Mutating a nanobody against a Streptomyces HEAT repeat protein

The starting design was a nanobody lying across a mostly helical surface of a HEAT repeat-containing protein from Streptomyces, using all three CDRs and part of its framework. All structures and binding effects here were predicted by computation, not measured in a lab.

Target: MHEEPPPSPTALEPAEHTRFTEHLHALATVHPAEEAALIHRILTDDPDRTMARSAVLRHLDRRGEELRGASESTRNEWRVTMTKALTTADDPYLTDRLADWTFLHTLPEDPSPLSTASTWLQRRLAETPGTPTPLLTHLSEHGRTRRIRTTAARALELEAQRKRPGSSIRPVTSTS

Starting nanobody: EVQLVESGGGLVQAGGSLRLSCVASGIFPGFLFMAWYRQPPGNERDWVATIAGSRISYADSVKGRFTVSRDNAKNTLYLQMNSLEPEDTATYYCWDPQNGIWGQGTLVTVSS

Backbone model:
């Protein structure tokens, strides 16, 4: 991959922003064997806990998204590795995000656990193709924000249209 | 490959206590997202509690009486059950959504 040099920071750019950018670059290129150690170092060594957490959070979200298409054994290995890194740093916000990614990777049908789900998880579930109907139903009725409720209701409508009698075009290759 | 084994069930009098264990093997689940369910005799499986990261949630019927905890060093999830009532009689299961598996269950019988 070709990388351009980063733009020069202004003379007034806070050091914590520079360190944040450096963390993002290091995390983007880290070898999997070094991922946990780098995360631990970022969380323990950066004096700005909020900026360090934000860099790791962005990394978790990037990796979580990449792993949607991976095998369950690969996702499980990643979760074990991240749990070790995050537990030693004792950051429940990051641990909660990792649990949210586990929910997104597995898409369990029972909506009961959603009663305490974060707004972030609820939004991502409403937006995810293939989210089970019981979860969408729960979100349409009990989602934390109007946007979540509306998005889930729209997903349910689209699902109902796809399942109408006489609609047998899915999958296209088997019905054409 | 993941296996879950529940233990700690048995016969107990109303008002008593039991601690159930769910031991995971063959994986490193981290216990980031796990649940306890129970199946009363002749009924469907009911949700009891979920642990997700730092958050623990309970069904209304068990709040204040049941506590979930974990010991990642032992790959064990616990369900502490206090003030047991006859309606808590059920087979208790741990569920690992990460791998889509259930344990085999442990029977809890609460007598009057």
């Amino acid at each position: 991959m070709h990388e351009e040099p980063p733009p020069s920071p202004t003379a007034l750019e806070p050091a914590e922003h520079t360190r944040f950018t450096e963390h993002l670059h290091a995390l983007a290129t880290v070898h999997p064997a070094e991922e946990a150690a780098l995360i631990h170092r970022i969380l323990t060594d950066d004096p700005d806990r909020t900026m360090a957490r934000s860099a790791v959070l962005r990394h978790l979200d990037r990796r979580g998204e990449e792993l949607r298409g991976a095998s369950e054994s690969t996702r499980n290995e990643w979760r074990v590795t991240m749990t070790k890194a995050l537990t030693t740093a004792d950051d429940p916000y990051l641990t909660d995000r990792l649990a949210d990614w586990t929910f997104l990777h597995t898409l369990p049908e029972d909506p009961s656990p959603l009663s305490t789900a974060s707004t972030w998880l609820q939004r991502r579930l409403a937006e995810t193709p293939g989210t089970p109907t019981p979860l969408l139903t729960h979100l349409s009725e009990h989602g934390r924000t109007r946007r979540i409720r509306t998005t889930a209701a729209r997903a349910l409508e689209l699902e109902a249209q796809r399942k109408r009698p006489g609609s047998s075009i899915r999958p296209v290759t088997s019905t054409s | 490959e993941v296996q879950l084994v529940e233990s700690g069930g048995g016969l107990v009098q109303a008002g008593g206590s039991l601690r159930l264990s769910c031991v995971a093997s063959g994986i490193f689940p981290g216990f980031l997202f796990m649940a306890w369910y129970r199946q009363p005799p002749g009924n469907e499986r009911d949700w009891v509690a979920t642990i997700a990261g730092s958050r623990i949630s309970y069904a209304d019927s068990v709040k204040g009486r049941f506590t979930v905890s974990r010991d990642n060093a032992k790959n064990t999830l616990y369900l502490q059950m206090n003030s047991l009532e006859p309606e808590d009689t059920a087979t208790y299961y741990c569920w690992d959504p990460q791998n889509g598996i259930w344990g085999q269950g442990t029977l809890v019988t609460v007598s009057s």

Numbering is sequential along each chain, with no antibody scheme. In CDR1, F28 rested on target V80, L32 on target L98 and A99, and F33 on target T102 and F103. CDR2 was more polar: S54 hydrogen-bonded to target D96, R55 formed salt bridges with target D96 and D100, and S57 hydrogen-bonded to target T116. From CDR3, W95 met target P108, and Q98 met target R79 and T102. Framework residues Y37 and W47 reached target D110 and S112, respectively. This design was the first incumbent, the running best from which each mutant was made.

The first mutant was F28Y + N99Y. F28 had sat against target V80, while N99 in CDR3 only grazed target N76. The result was a far poorer predicted binder, with no reliable placement on the target. The added hydroxyl at 28 or the added bulk at 99 may have been hard to accommodate, but the two effects could not be separated.

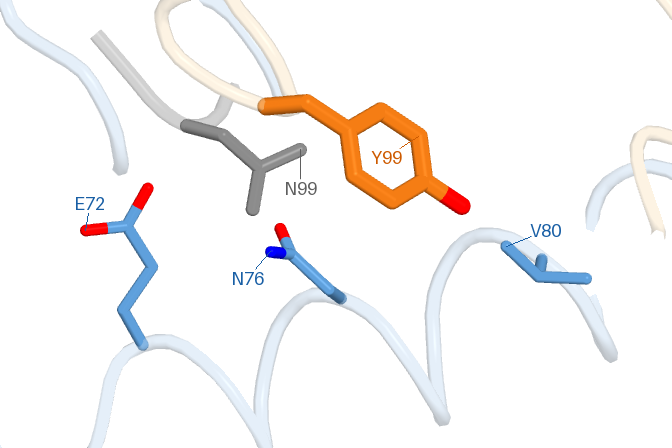
N99Y near target E72, N76 and V80, with the old side chain gray, the new one orange and target residues blue. The close-ups each come from a single predicted structure, whose polar contacts are dashed; only those that persist from model to model count as bonds in the text.

Next came G53R, at a CDR2 glycine that lightly brushed target T95, D96 and A99. This was a much poorer predicted binder, and it found no convincing pose. Arginine can look attractive beside an aspartate, but the loop probably needed glycine's small size or backbone freedom to lie so near the helix.

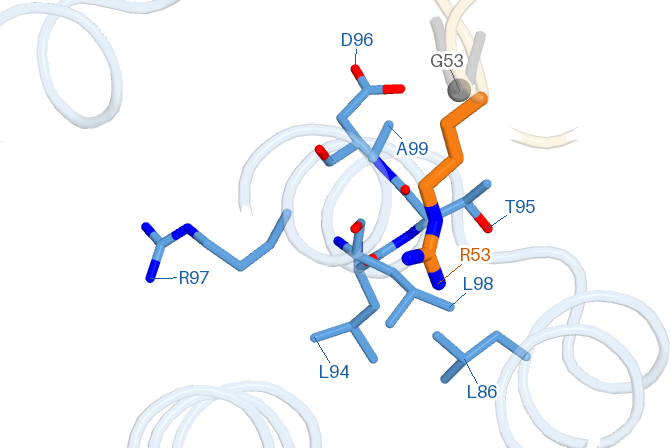
G53R laid onto the incumbent's pose, near target T95, D96 and A99.

L32E + F33S changed the CDR1 pair that covered target L98, A99, T102 and F103. It proved a far poorer predicted binder. No dependable complex emerged, plausibly because a charge now faced a largely nonpolar patch and the neighboring aromatic ring was gone.

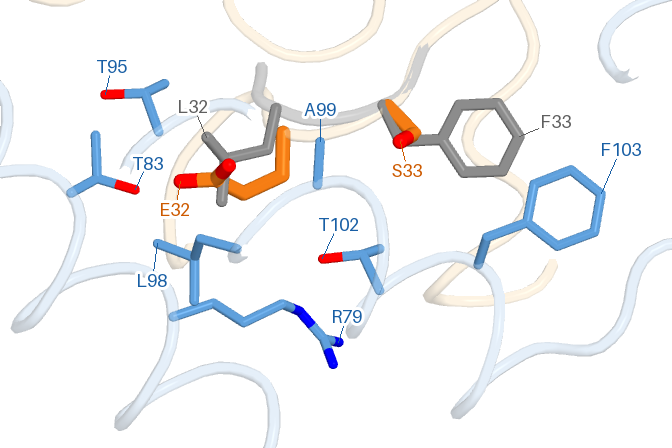
L32E + F33S laid onto the incumbent's pose, with target L98, A99, T102 and F103.

R55N replaced the CDR2 arginine that lay against target D96 and paired with both it and D100. The mutant was a poorer predicted binder, and its position on the target was uncertain. Asparagine is short and neutral, so losing the positive charge opposite these acids was the likely cost.

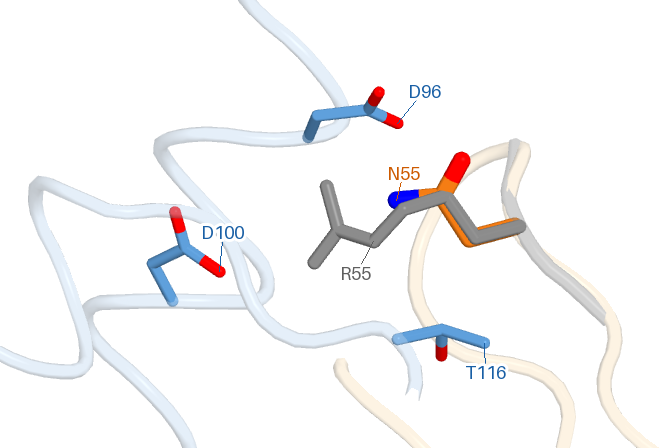
R55N laid onto the incumbent's pose, with target D96, D100 and T116.

F33H altered only the ring that rested on target T102 and F103. That was enough to make a far poorer predicted binder, without a trustworthy pose. Histidine is aromatic but smaller and more polar, which suggested that this site depended on phenylalanine's hydrophobic surface.

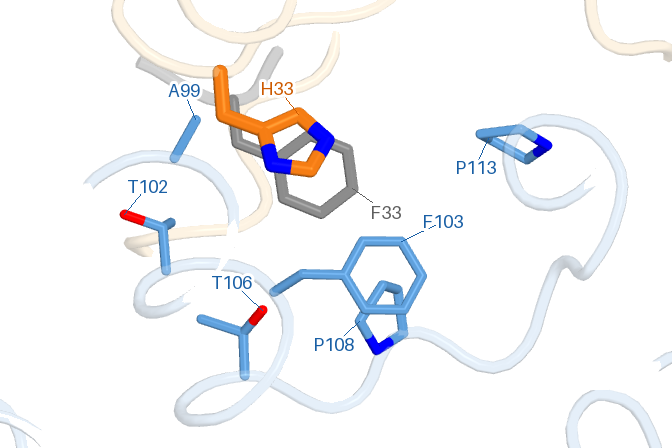
F33H among target T102, F103, P108 and P113.

L32V + T50N shortened the leucine on target L98 and A99 and replaced a CDR2 threonine that skimmed target P113. The pair gave a better predicted binder and became the incumbent. V32 kept the leucine's partners and added target T83, while N50 still made only glancing contact with target P113. Valine apparently preserved the nonpolar fit, though either mutation could have supplied the gain.

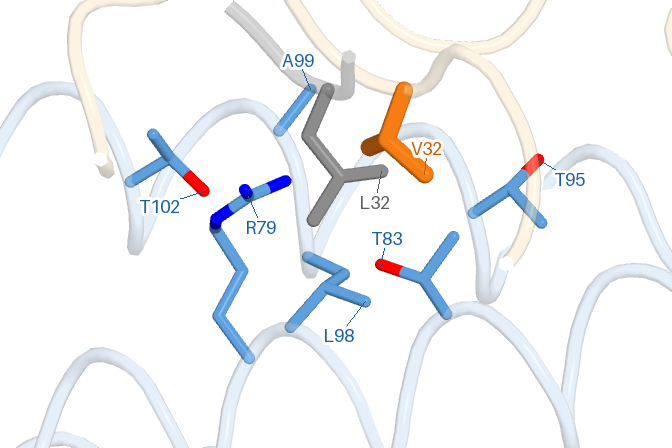
L32V with target T83, L98 and A99.

On that background, N99V replaced a CDR3 asparagine that now hydrogen-bonded to target N76. It was a better predicted binder and was carried forward. V99 itself had no lasting contact with the target, but binder F33 gained packing on target P113, and binder P97 on target T106. The benefit may therefore have been indirect, through a change in how CDR3 and its neighbors settled.

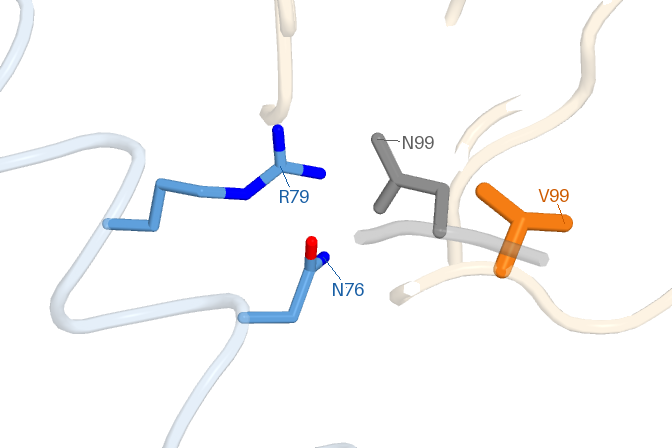
N99V beside target N76 and R79.

V32L + A52M restored leucine where valine touched target T83, L98 and A99, and lengthened a CDR2 alanine that scarcely reached target D96 and A99. A better predicted binder resulted, and it took over as incumbent. L32 now lay against target R79, L98, A99 and T102, and M52 against target A99 and F103. The backbone of binder I27 gained a hydrogen bond to target N76, and binder F33 reached target P108. Salt bridges were lost between binder R55 and target D96, and between the binder's own D96 and target R79. Methionine plausibly filled spare room over the hydrophobic patch, although it was never tested alone.

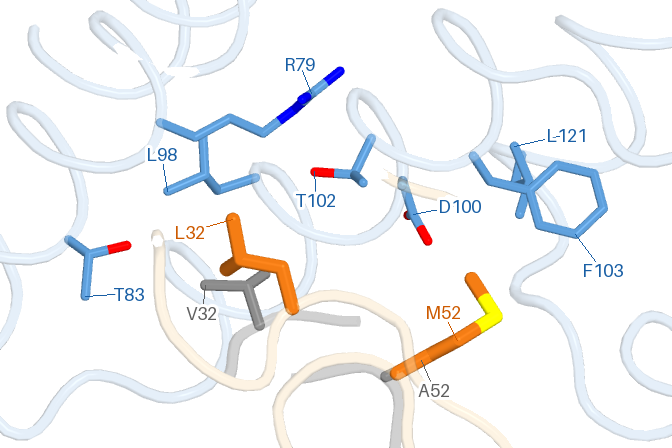
V32L + A52M with target R79, L98, T102 and F103.

Q98F put a ring in place of the CDR3 glutamine lying on target R79 and T102. Against the new incumbent, it was a far poorer predicted binder. F98 kept both partners and added target N76, but CDR1 paid for it: I27 and P29 lost their hold on target N76, and L32 came off target R79. The rigid ring seemed to compete with CDR1 for the same stretch of helix.

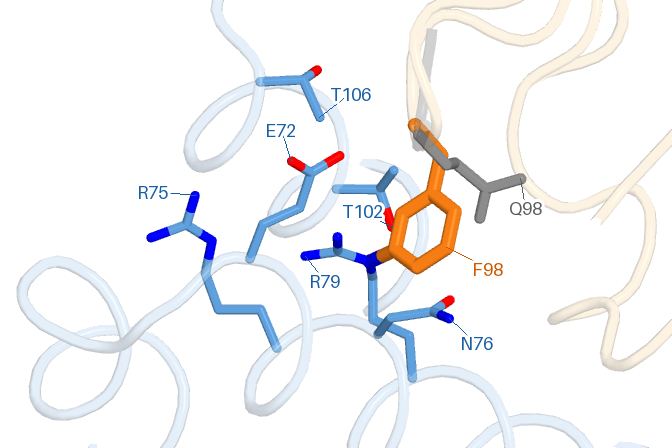
Q98F with target N76, R79 and T102.

F28Q + Q98R changed the same glutamine on target R79 and T102, along with a phenylalanine that by now only brushed target V80. This mutant came out a poorer predicted binder. Q28 packed against target V80 and R98 hydrogen-bonded to target N76, but the new positive charge sat close to target R79. Binder I27 and P29 lost target N76, and P29 also lost its backbone hydrogen bond to target T83. Charge repulsion and a disturbed CDR1 were both plausible causes.

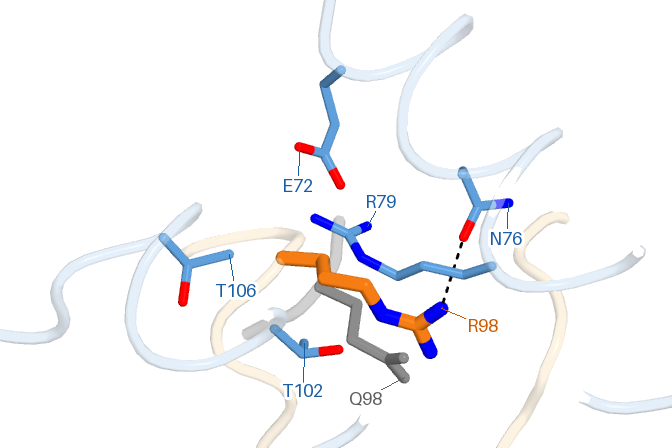
Q98R with target N76, R79 and T102.

In N50T + P97L, the asparagine now packed against target P113 went back to threonine, and a CDR3 proline at the edge of target T106 became leucine. The outcome was a much poorer predicted binder. T50 stayed on target P113, L97 found target P108, and binder S57 gained a hydrogen bond to target S115. However, binder I27 lost target N76, and P29 lost target N76 and R79. Removing proline's backbone constraint may have reshaped CDR3 and shifted CDR1, though the reversion could also have contributed.

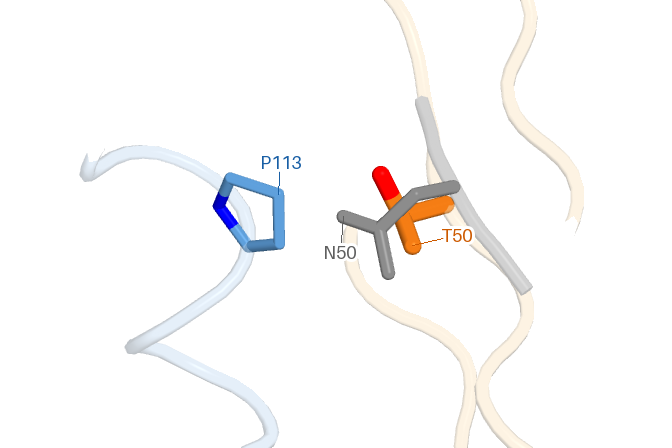
N50T beside target P113.

G53E + S54G changed the glycine skirting target T95, D96 and A99, and the serine that bonded to target D96 through both backbone and side chain. It made a far poorer predicted binder that could not be placed with confidence. An acid beside that aspartate and the loss of the serine hydroxyl were both likely liabilities. As with G53R, there may simply have been no room for a long side chain.

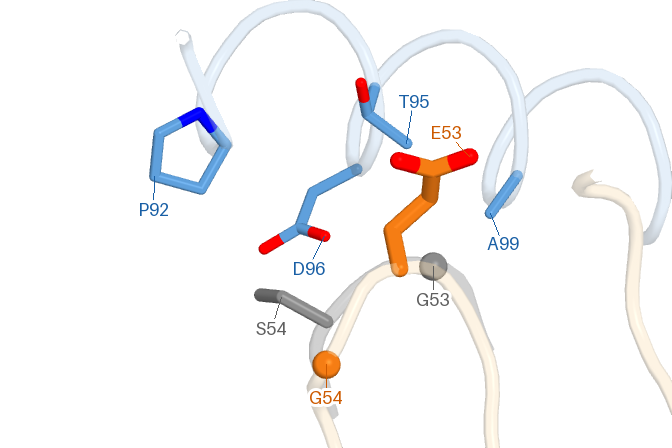
G53E + S54G laid onto the incumbent's pose, with target P92, T95, D96 and A99.

N50L + V99S replaced the asparagine on target P113 and a valine that hardly met target N76. This too was a far poorer predicted binder. L50 still touched target P113, and S99 had no consistent partner. Binder M52 gained target L121 and R55 regained its salt bridge to target D96, but binder P29, L32 and F33 lost target N76, R79 and P113, respectively. The nanobody may have shifted toward CDR2 at CDR1's expense; contacts at the mutated sites did not explain the drop.

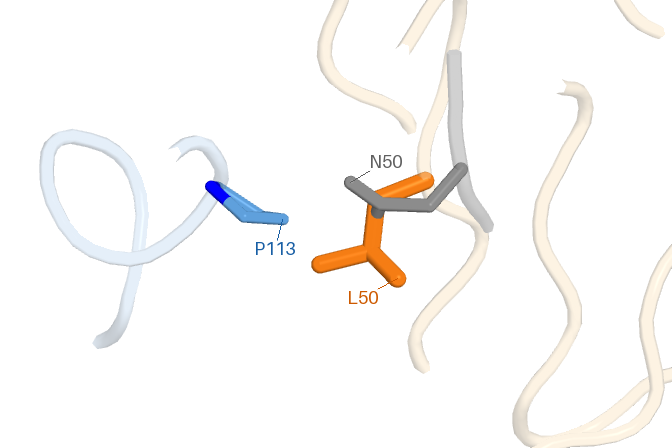
N50L beside target P113.

L32W + S57L enlarged both the leucine on target R79, L98, A99 and T102 and the serine hydrogen-bonded to target T116. Together they produced a much poorer predicted binder. W32 hydrogen-bonded to target T83 and packed on T95 and A99, giving up the leucine's other partners. L57 touched target S115 and T116 without the hydrogen bond, while binder I27 lost target N76 and W47 lost target P113. Tryptophan was perhaps too large for the leucine's seat, and the missing hydroxyl may have added to the cost.

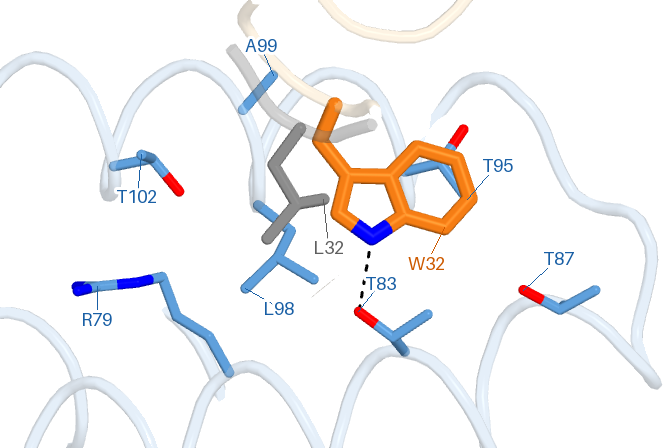
L32W with target T83, T95, L98 and A99.

P29S + Q98F changed the CDR1 proline that lay on target N76, R79 and V80 and made a backbone hydrogen bond to target T83, plus the glutamine on target R79 and T102. The mutant was a far poorer predicted binder. S29 had no stable contact, F98 touched target N76 and R79, and binder I27 and W47 again lost target N76 and P113. Since Q98F had been damaging alone, the proline's share was unclear, but serine offered no rescue.

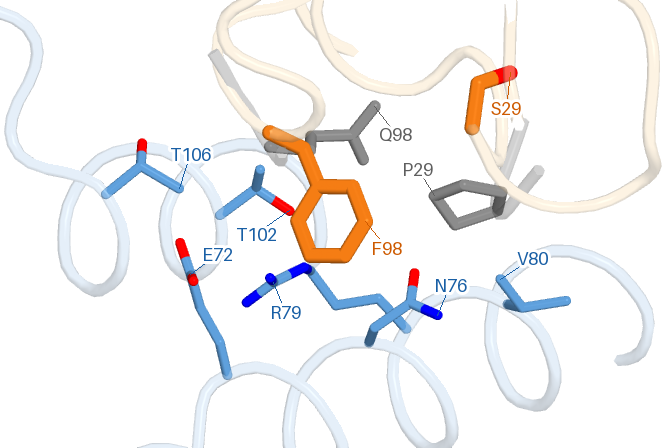
P29S + Q98F with target N76, R79, V80 and T102.

P29F + M52E swapped that same proline, on target N76, R79 and V80, and the methionine on target A99 and F103. It was a far poorer predicted binder with no credible pose. Glutamate probably suited the nonpolar patch badly, especially near target D100, and phenylalanine may not have fitted where the compact proline had.

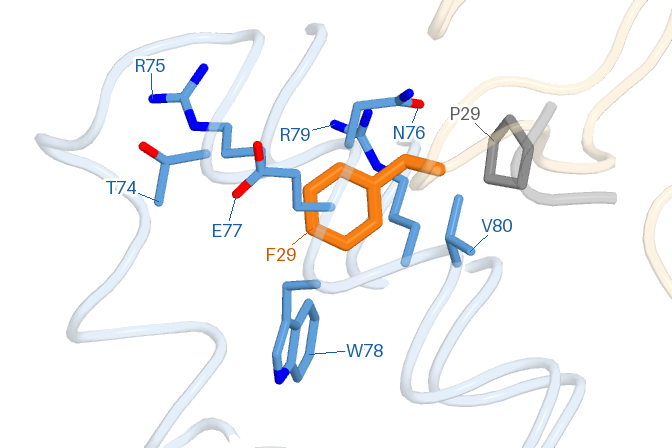
P29F laid onto the incumbent's pose, with target N76, R79 and V80.

The best design overall was thus the incumbent left by V32L + A52M. With position 32 back at leucine, it differed from the start by T50N + A52M + N99V, and it was a far better predicted binder than the start, with a confidently modelled interface.

Final nanobody: EVQLVESGGGLVQAGGSLRLSCVASGIFPGFLFMAWYRQPPGNERDWVANIMGSRISYADSVKGRFTVSRDNAKNTLYLQMNSLEPEDTATYYCWDPQVGIWGQGTLVTVSS

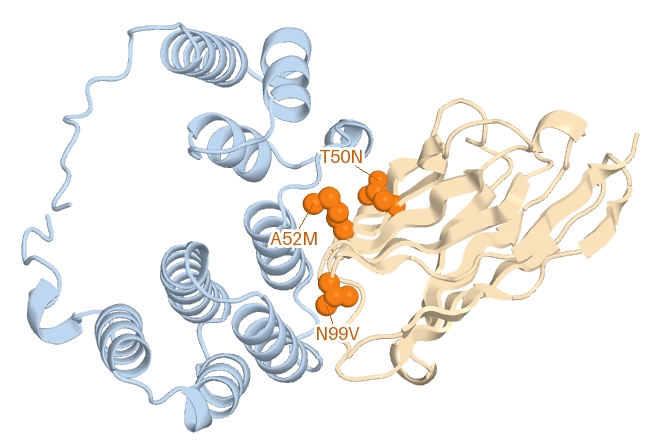
The final complex, with the target pale blue, the nanobody pale orange and the side chains that differ from the start as orange spheres.

For this target, the predictions favored hydrophobic cover over L98, A99, T102 and F103, supplied by a medium aliphatic side chain at binder position 32, phenylalanine at 33 and methionine at 52. Beside that core they favored a polar CDR2, with glycine at 53, serine at 54 for target D96, arginine at 55 for target D100 and serine at 57 for target T116. Binder Y37, W47 and N50 covered the stretch from target D110 to P113. Along target N76 to T83, the preferred arrangement used the binder's I27 backbone, proline at 29 and glutamine at 98, with valine at 99 apparently helping indirectly.

The predictions disfavored polar or charged residues in the hydrophobic core, long side chains at binder 53, loss of the charge at 55, and a ring or positive charge at 98, though some of that evidence came from paired mutations. They also argued against chasing new contacts that loosened CDR1: every mutant that traded away its hold on target N76 was a poorer predicted binder.